Side-chain swaps in an antibody Fv against a Nif11 domain-containing protein

The target is a Nif11 domain-containing protein from Lentisphaerota.

Target sequence: MSKENIVLFYAHLERDPELRRKAMSFREIYEKQEDVIDAFINFAGKLGYEFTFREFMEHMYSQARERE

Starting Fv: VH: EVQLVESGGGLVQPGGSLRLSCAASGFTSIFYNLHWVRQAPGKGLEWVGLIQELLGITIYDPKFQDRATISADNSKNTAYLQMNSLRAEDTAVYYCARDEYLILDYWGQGTLVTVSS VL: DIQMTQSPSSLSASVGDRVTITCRASRDISNYLNWYQQKPGKAPKVLIYYADKLYEGVPSRFSGSGSGTDYTLTISSLQPEDFATYYCLQVYNAPLTFGQGTKVEIK

This is the structural model for those sequences.
């Protein structure tokens, strides 16, 4: 798993409108942001793009967590 | 050409509300974070919050969290900041800015909100 | 929250002077520090990112340095267009926080 998979998945979403629309639908389905993120990660994983919740949060705003 | 244009500023009475818009062009906004930053007249810059538009994820400075809402309409490539319970200290120029990889590199021109009786 | 203390708050300088502005973070921010220039009535403009990387199109008289909690913006030879207010911004943790600004004025 790596943050590189997030970048690759974003590139796939940029070129495939149907996948993009599916990814954006999660915000309509789930009320909690954590659940939206979990759905997105699961969807990406089924398409071969594996990354963790922590990796996604770090990528999304790169500043979300202190380095450890 | 990357552009961000804020609108919706103006004069509001204390206790009132406003919705500001940030219209984006020259990039697909859902793949970036969009930030709101404000500046009171003669004062420094203050971060309000952000939205990651693909999933609708928002993060706020806690001091605004109870009365600010950041949202987006992806069909219009536009983000919004809703501010409620406005006070005189909320008088500021409000900017939106794009974030790619830790850099707020493109900023709009700002829109002035004046909260005064 | 990470507090950014910028110094000096203002300075007066002449064209051609070397100008140094510092920011101190309340904790280690691992070079996640940007520098911005703002002229009256205009939006901020990025100069330096990741502590020491010059943004494209920014003149080479601007440079950044530092690490950990202590960071510096240097203008090697001040030009007339450099009279402005300068801000640091930490991008290490939300909420993002700016220094209070340094106004560089003509002497």
């Amino acid at each position: 798993m790596s943050k590189e998979n997030i970048v690759l998945f974003y590139a796939h979403l940029e070129r495939d409108p149907e996948l993009r629309r599916k990814a954006m639908s999660f915000r309509e389905i789930y009320e909690k942001q954590e659940d939206v993120i979990d759905a997105f990660i699961n969807f990406a994983g089924k398409l071969g793009y594996e990354f963790t919740f922590r990796e996604f949060m770090e990528h999304m705003y790169s500043q979300a967590r202190e380095r450890e | 050409e990357v552009q961000l244009v804020e609108s919706g500023g103006g004069l509001v009475q204390p206790g009132g509300s406003l919705r500001l818009s940030c219209a984006a062009s020259g990039f697909t906004s859902i793949f970036y974070n969009l930030h709101w930053v404000r500046q009171a007249p003669g004062k420094g810059l203050e971060w309000v919050g952000l939205i990651q538009e693909l999933l609708g994820i928002t993060i706020y400075d806690p001091k605004f969290q109870d009365r600010a809402t950041i949202s987006a309409d992806n069909s219009k490539n536009t983000a919004y900041l809703q501010m409620n319970s406005l006070r005189a200290e909320d008088t500021a120029v409000y900017y939106c800015a794009r974030d790619e990889y830790l850099i707020l590199d493109y900023w709009g021109q700002g829109t002035l909100v004046t909260v005064s009786s | 929250d990470i507090q950014m203390t910028q110094s000096p708050s203002s300075l007066s300088a002449s064209v051609g002077d070397r100008v140094t502005i510092t920011c101190r973070a309340s904790r280690d921010i691992s070079n996640y520090l940007n520098w911005y220039q703002q002229k009256p009535g205009k939006a901020p403009k990025v100069l330096i990112y990741y502590a020491d990387k010059l943004y494209e199109g920014v003149p080479s008289r601007f440079s950044g340095s530092g690490s950990g909690t202590d960071y510096t913006l240097t203008i090697s030879s001040l030009q007339p267009e450099d009279f402005a207010t300068y801000y640091c911004l930490q991008v290490y943790n939300a909420p993002l926080t700016f220094g209070q600004g340094t106004k560089v004025e003509i002497k």

All structures and outcomes here are model predictions, not experimental measurements.

The first mutant carries H:L54S, H:I57H and L:N93L (H: and L: mark the binder's heavy and light chains, target residues have no prefix, and each chain is numbered sequentially). Originally H:L54 rests against Y10 and F40, H:I57 against Q33, I37 and M60, and L:N93 grazes Q63. Due to these swaps, the predicted interaction is severely undermined. No reliable pose emerges, plausibly because two polar side chains now face largely hydrophobic surface. The starting design remains the template, the best design so far, on which each mutant is built.

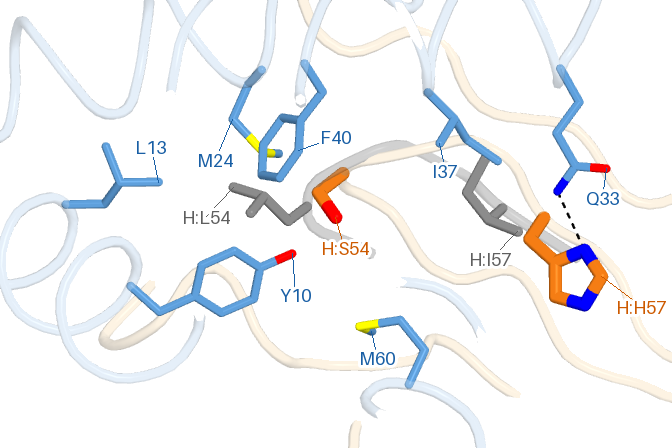
H:I57H and H:L54S near Y10, I37, F40 and M60, with old side chains gray, new ones orange and target residues blue. These views use one predicted model apiece and draw its polar contacts as dashes; a bond that most other predictions lack is treated as absent in the text.

L:Y92S and L:N93K change two residues that brush Q63, the tyrosine also reaching S62. This mutant's predicted affinity for the target decreases. It cannot be placed with confidence, and such faint original contacts do not explain the loss.

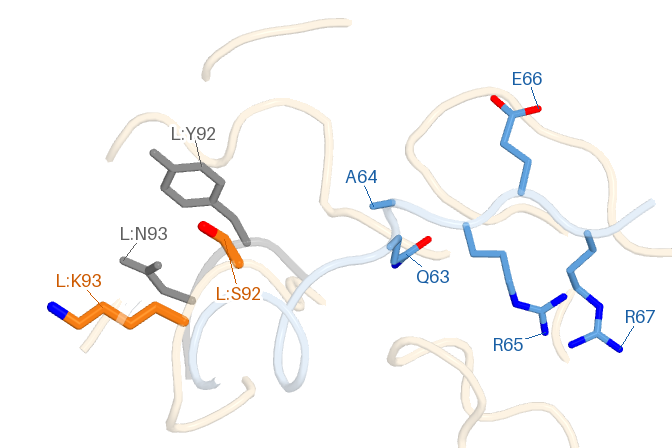
L:Y92S and L:N93K beside target residues Q63 to R67.

H:F31I replaces a ring lying against Y10, L13 and E14, and L:A94P an alanine that skims Q63. Under these swaps, the computed affinity hardly moves, and neither is kept. H:I31 still meets Y10 and E14, while L:P94 settles against Y61, perhaps offsetting the lost L13 contact.

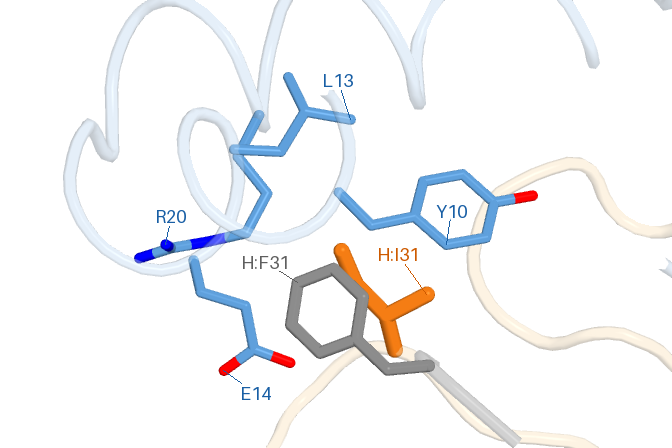
H:F31I with Y10, L13, E14 and R20.

H:I57V shortens the side chain on Q33, I37 and M60, while H:L102Y replaces a leucine on S62. The pair is predicted to render the binder stickier toward the target, and this mutant becomes the template. Valine keeps the same partners, H:Y102 only grazes H59, and L:A94 gains a backbone-to-backbone hydrogen bond with Y61. The Fv may sit more snugly, though neither swap can be credited alone.

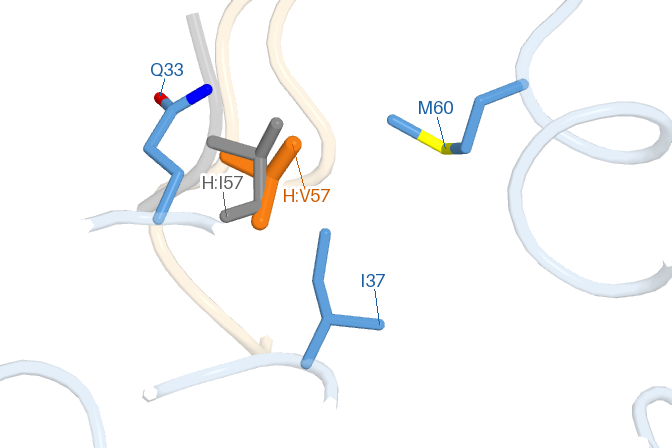
H:I57V with Q33, I37 and M60.

H:F31M, H:L55V and L:Y92E come together. H:F31 lies on Y10, L13 and E14, H:L55 nestles among V36, F40 and F56, and L:Y92 lightly touches Y61 and Q63. Due to these swaps, the modelled interaction is greatly weakened, leaving no dependable pose. Valine may be too short for the hydrophobic cluster, but the other swaps could also contribute.

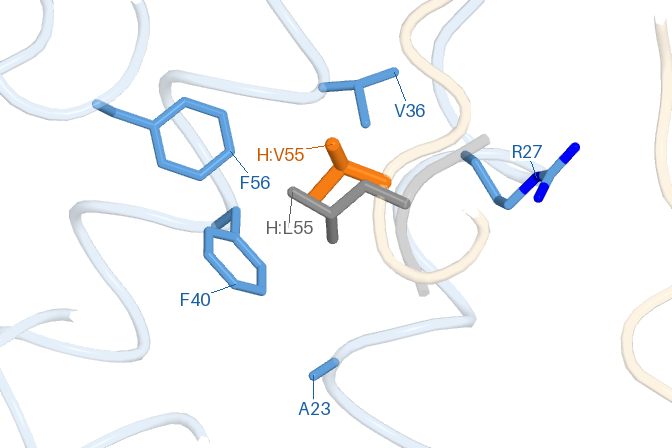
H:L55V with V36, F40 and F56.

H:L55K changes the same leucine, and H:I103A trims a residue without steady target contact. The mutant's expected affinity decreases sharply. Its placement is uncertain, but burying a charge among V36, F40 and F56 is probably costly. Together with the previous mutant, this suggests that leucine's length and hydrophobicity both matter.

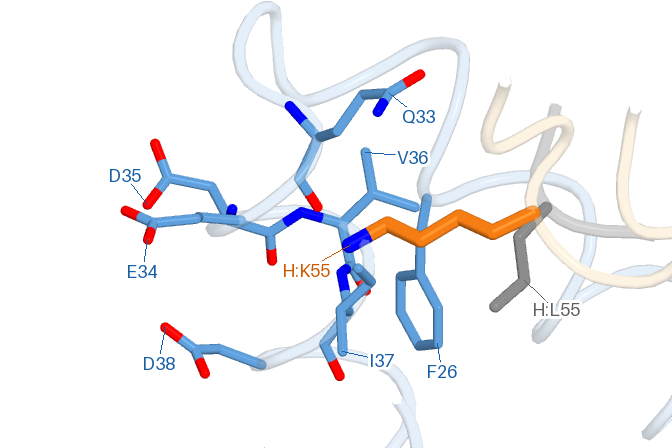
H:L55K overlaid on the template's pose, near F26, Q33, V36 and I37.

H:Q52L removes an amide beside M60, and H:Y102V a ring that brushes H59. Under this pair, the predicted affinity moves far downward, with no trustworthy pose. H:Q52 hydrogen-bonds to Y10 in the starting design, so a polar group may be needed there, although the two effects cannot be separated.

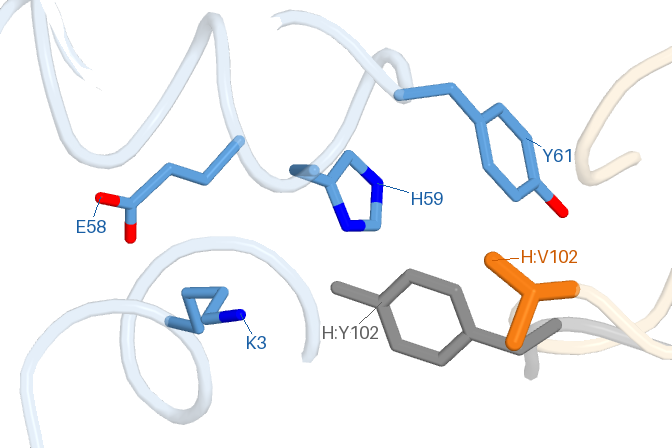
H:Y102V overlaid on the template's pose, near K3, E58, H59 and Y61.

H:D99L and L:V91N alter residues lacking steady target contacts, while L:A94P replaces the alanine that touches Y61 and bonds to its backbone. In the model, these swaps render the binder much stickier, and all three enter the template. The pose shifts: L:N91 hydrogen-bonds to the Y61 backbone and, through its own backbone, to S62. L:P94 rests on Y61, and H:N33 and H:L50 close onto M60. H:L99 makes no steady contact here, but removing a charge near the interface may ease burial. The gain belongs to the combination.

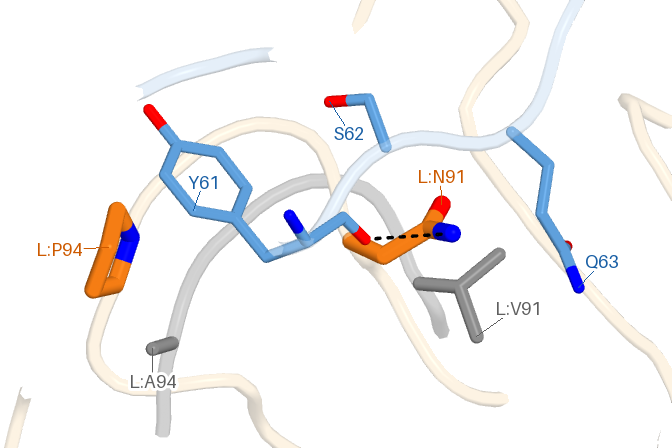
L:V91N and L:A94P with Y61, S62 and Q63.

The next swaps are H:L54F, H:T58I and L:Y32H. H:L54 now contacts M24 and F40 and bonds through its backbone to R27, H:T58 hydrogen-bonds to Q33, and L:Y32 leans on S62. With these swaps, the predicted interaction is essentially undisturbed, and the template stands. H:F54 additionally reaches L13, R20 and A23, but H:I58 keeps only the backbone bond to Q33, and L:H32 scarcely meets S62. Gains and losses may cancel.

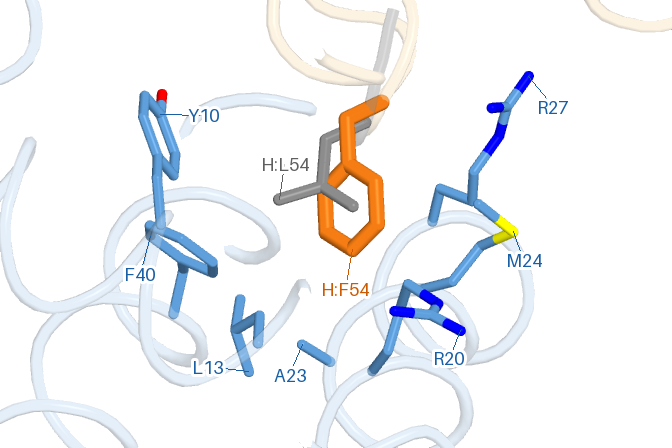
H:L54F with L13, R20, A23, M24 and F40.

H:I103E and L:Y92T change residues in glancing contact, the first with Q63 and R67, the second with Y61 and S62. The mutant's computed affinity is roughly maintained, and it is not adopted. H:E103 finds no steady partner, not even R67, and L:T92 keeps the same faint contacts. Both positions appear peripheral.

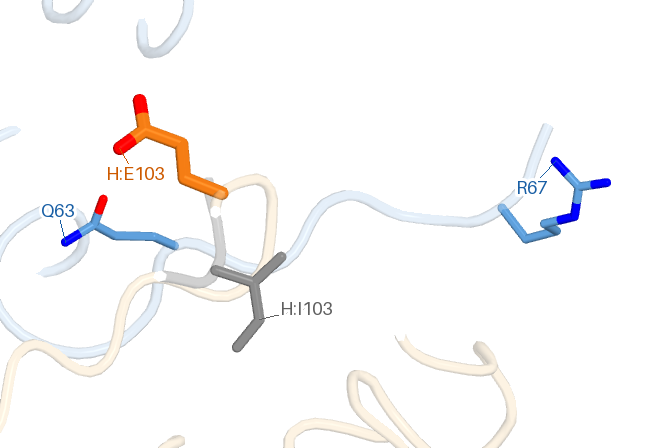
H:I103E with Q63 and R67.

H:F31I returns, paired with H:N33Y. The phenylalanine covers Y10, L13 and E14, while the asparagine touches M60 and hydrogen-bonds to its backbone. Under these swaps, the predicted affinity moves upward, and both join the template. H:Y33 lies against Y10, H59 and M60 and hydrogen-bonds to Y10 and H59. H:I31 keeps the old ring's partners, and the backbones of H:I30 and H:I31 bond to E14. Tyrosine's long, hydroxyl-tipped ring seems suited to bridging these two parts of the target, though it is never tested alone.

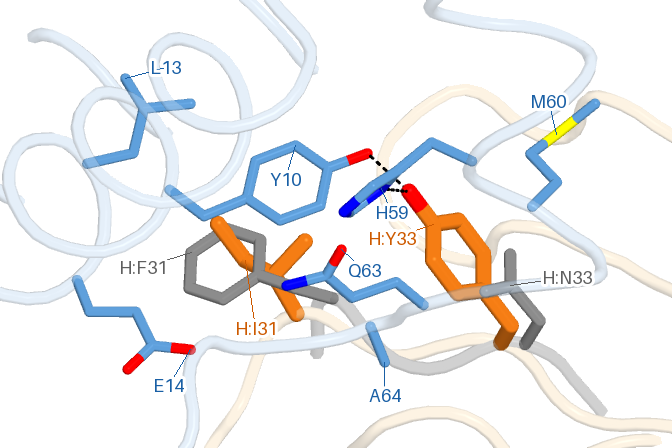
H:F31I and H:N33Y with Y10, L13, E14, H59 and M60.

H:Q52Y, H:E100Y and H:Y101K follow. H:Q52 bonds to Y10 and touches M60, H:E100 has no steady partner, and H:Y101 lies against R67. The swaps are expected to render the binder less sticky. H:Y52 keeps the Y10 bond and reaches F40 and F56 but leaves M60, while neither H:Y100 nor H:K101 holds a contact. The larger ring may crowd its site, or the lysine may be repelled by R67.

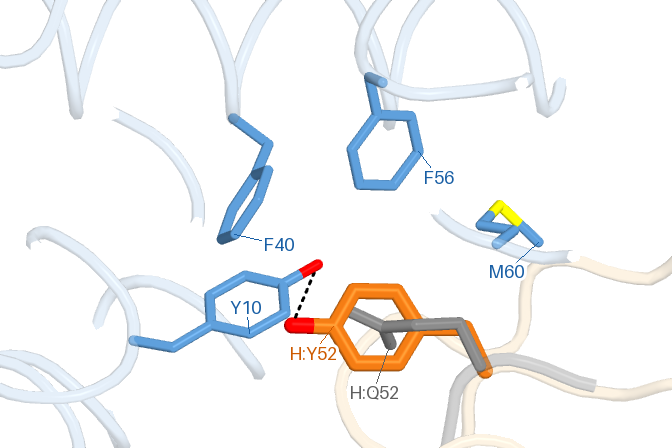
H:Q52Y with Y10, F40, F56 and M60.

H:I30P replaces a residue that contacts E14 and R20 and bonds to E14 through its backbone, and H:G56P a glycine skimming R27 and Q33. Due to the prolines, the modelled interaction is badly undermined, and no pose is convincing. Proline lacks an amide hydrogen and restricts the backbone, so it could break the E14 bond or distort either loop.

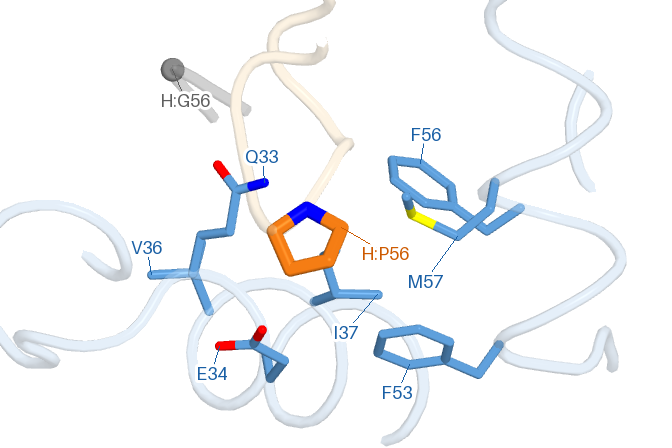
H:G56P overlaid on the template's pose, near Q33, V36, I37 and F56.

H:L50M changes a leucine on M60 and Y61, and H:Y102Q a tyrosine on Q63. The mutant's predicted affinity stays about level, so the template is unchanged. H:M50 keeps both partners and H:Q102 moves to A64. Methionine, similarly sized and nonpolar, apparently does leucine's job.

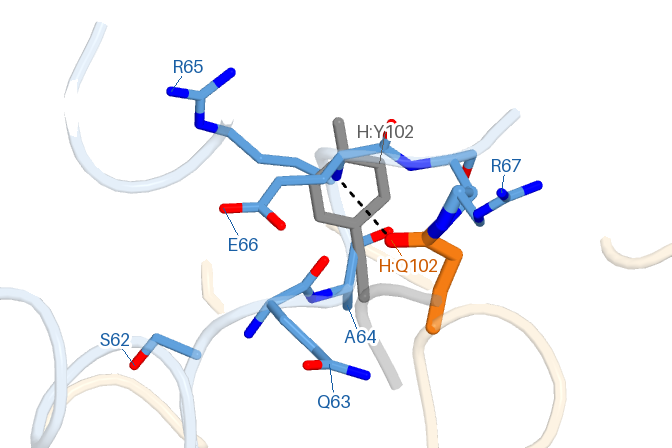
H:Y102Q beside target residues S62 to R67.

H:I30H replaces the isoleucine on E14 and R20, and H:H35L a histidine that touches Y61 and hydrogen-bonds to the M60 backbone. Under this pair, the computed affinity moves downward. H:H30 adds a side-chain bond to E14, whereas H:L35 loses steady contact. Leucine's inability to replace the M60 bond is the likelier cause.

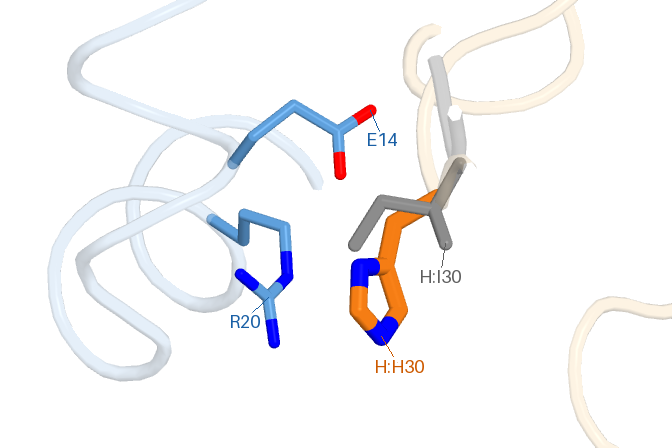
H:I30H with E14 and R20.

H:Q52G, H:L54D and H:V57T all fall in CDR-H2. The glutamine engages Y10 and M60, the leucine R20, A23 and M24, and the valine I37 and M60. The swaps are predicted to render the binder far less sticky, with no credible pose. Deleting one side chain and making two others polar probably sacrifices too much packing.

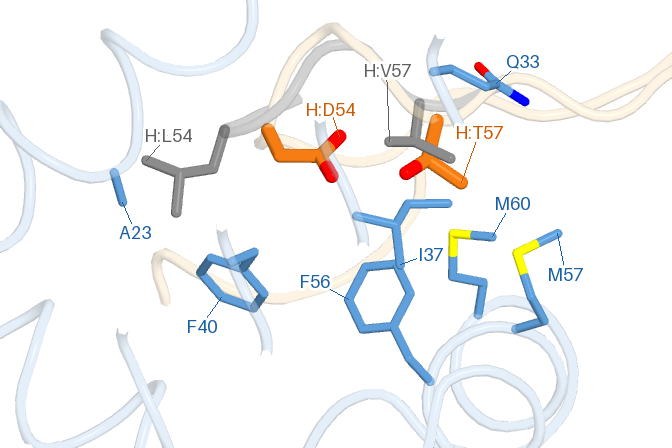
H:L54D and H:V57T overlaid on the template's pose, near A23, I37, F40 and M60.

L:Y32F removes the hydroxyl from a ring on S62, and L:N91S shortens the side chain bonded to the Y61 backbone. With these swaps, the predicted interaction is largely undisturbed, and neither is carried forward. L:F32 contacts S62 and R65, L:S91 rests on S62, and H:Y102 gains a backbone bond to A64. The asparagine's hydrogen bond therefore seems replaceable.

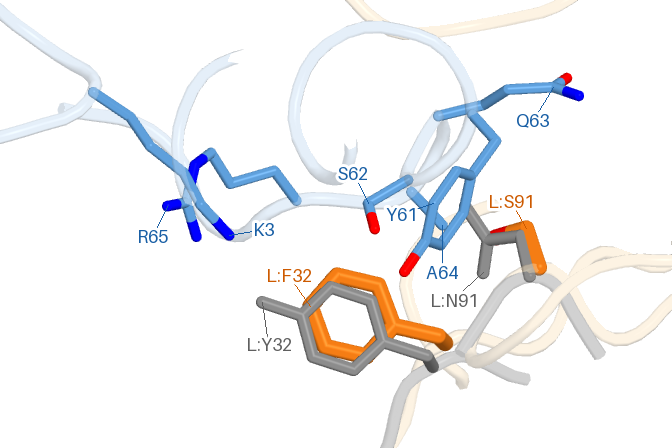
L:Y32F and L:N91S with Y61, S62, A64 and R65.

The best design overall carries H:F31I, H:N33Y, H:I57V, H:D99L, H:L102Y, L:V91N and L:A94P. It is predicted to bind far better than the starting Fv, with a confidently modelled interface.

Final Fv: VH: EVQLVESGGGLVQPGGSLRLSCAASGFTSIIYYLHWVRQAPGKGLEWVGLIQELLGVTIYDPKFQDRATISADNSKNTAYLQMNSLRAEDTAVYYCARLEYYILDYWGQGTLVTVSS VL: DIQMTQSPSSLSASVGDRVTITCRASRDISNYLNWYQQKPGKAPKVLIYYADKLYEGVPSRFSGSGSGTDYTLTISSLQPEDFATYYCLQNYNPPLTFGQGTKVEIK

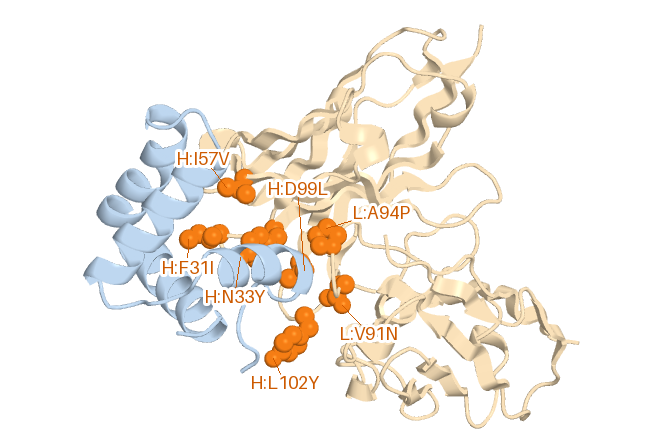
The whole final complex, with the target pale blue, the binder pale orange and side chains that differ from the start as orange spheres.

The predictions favor a hydrophobic CDR-H2: leucine at H:55 against V36, F40 and F56, leucine or phenylalanine at H:54 near M24, and a compact aliphatic residue at H:57 against I37 and M60. Alongside, they favor side chains that both pack and hydrogen-bond, with H:Y33 bridging Y10 and H59, H:Q52 on Y10, and H:H35 on the M60 backbone. The backbone at H:30 and H:31 engages E14, while H:L50, H:L99 and L:P94 give Y61 nonpolar surroundings, with a small polar residue nearby at L:91.

L:32, H:102 and H:103 appear more tolerant. Because every mutant combines swaps, the warnings are inferences, but the predictions disfavor polar or charged residues at H:54, H:55 and H:57, a shorter side chain at H:55, loss of the hydrogen-bonding groups at H:35 and H:52, and prolines at H:30 and H:56.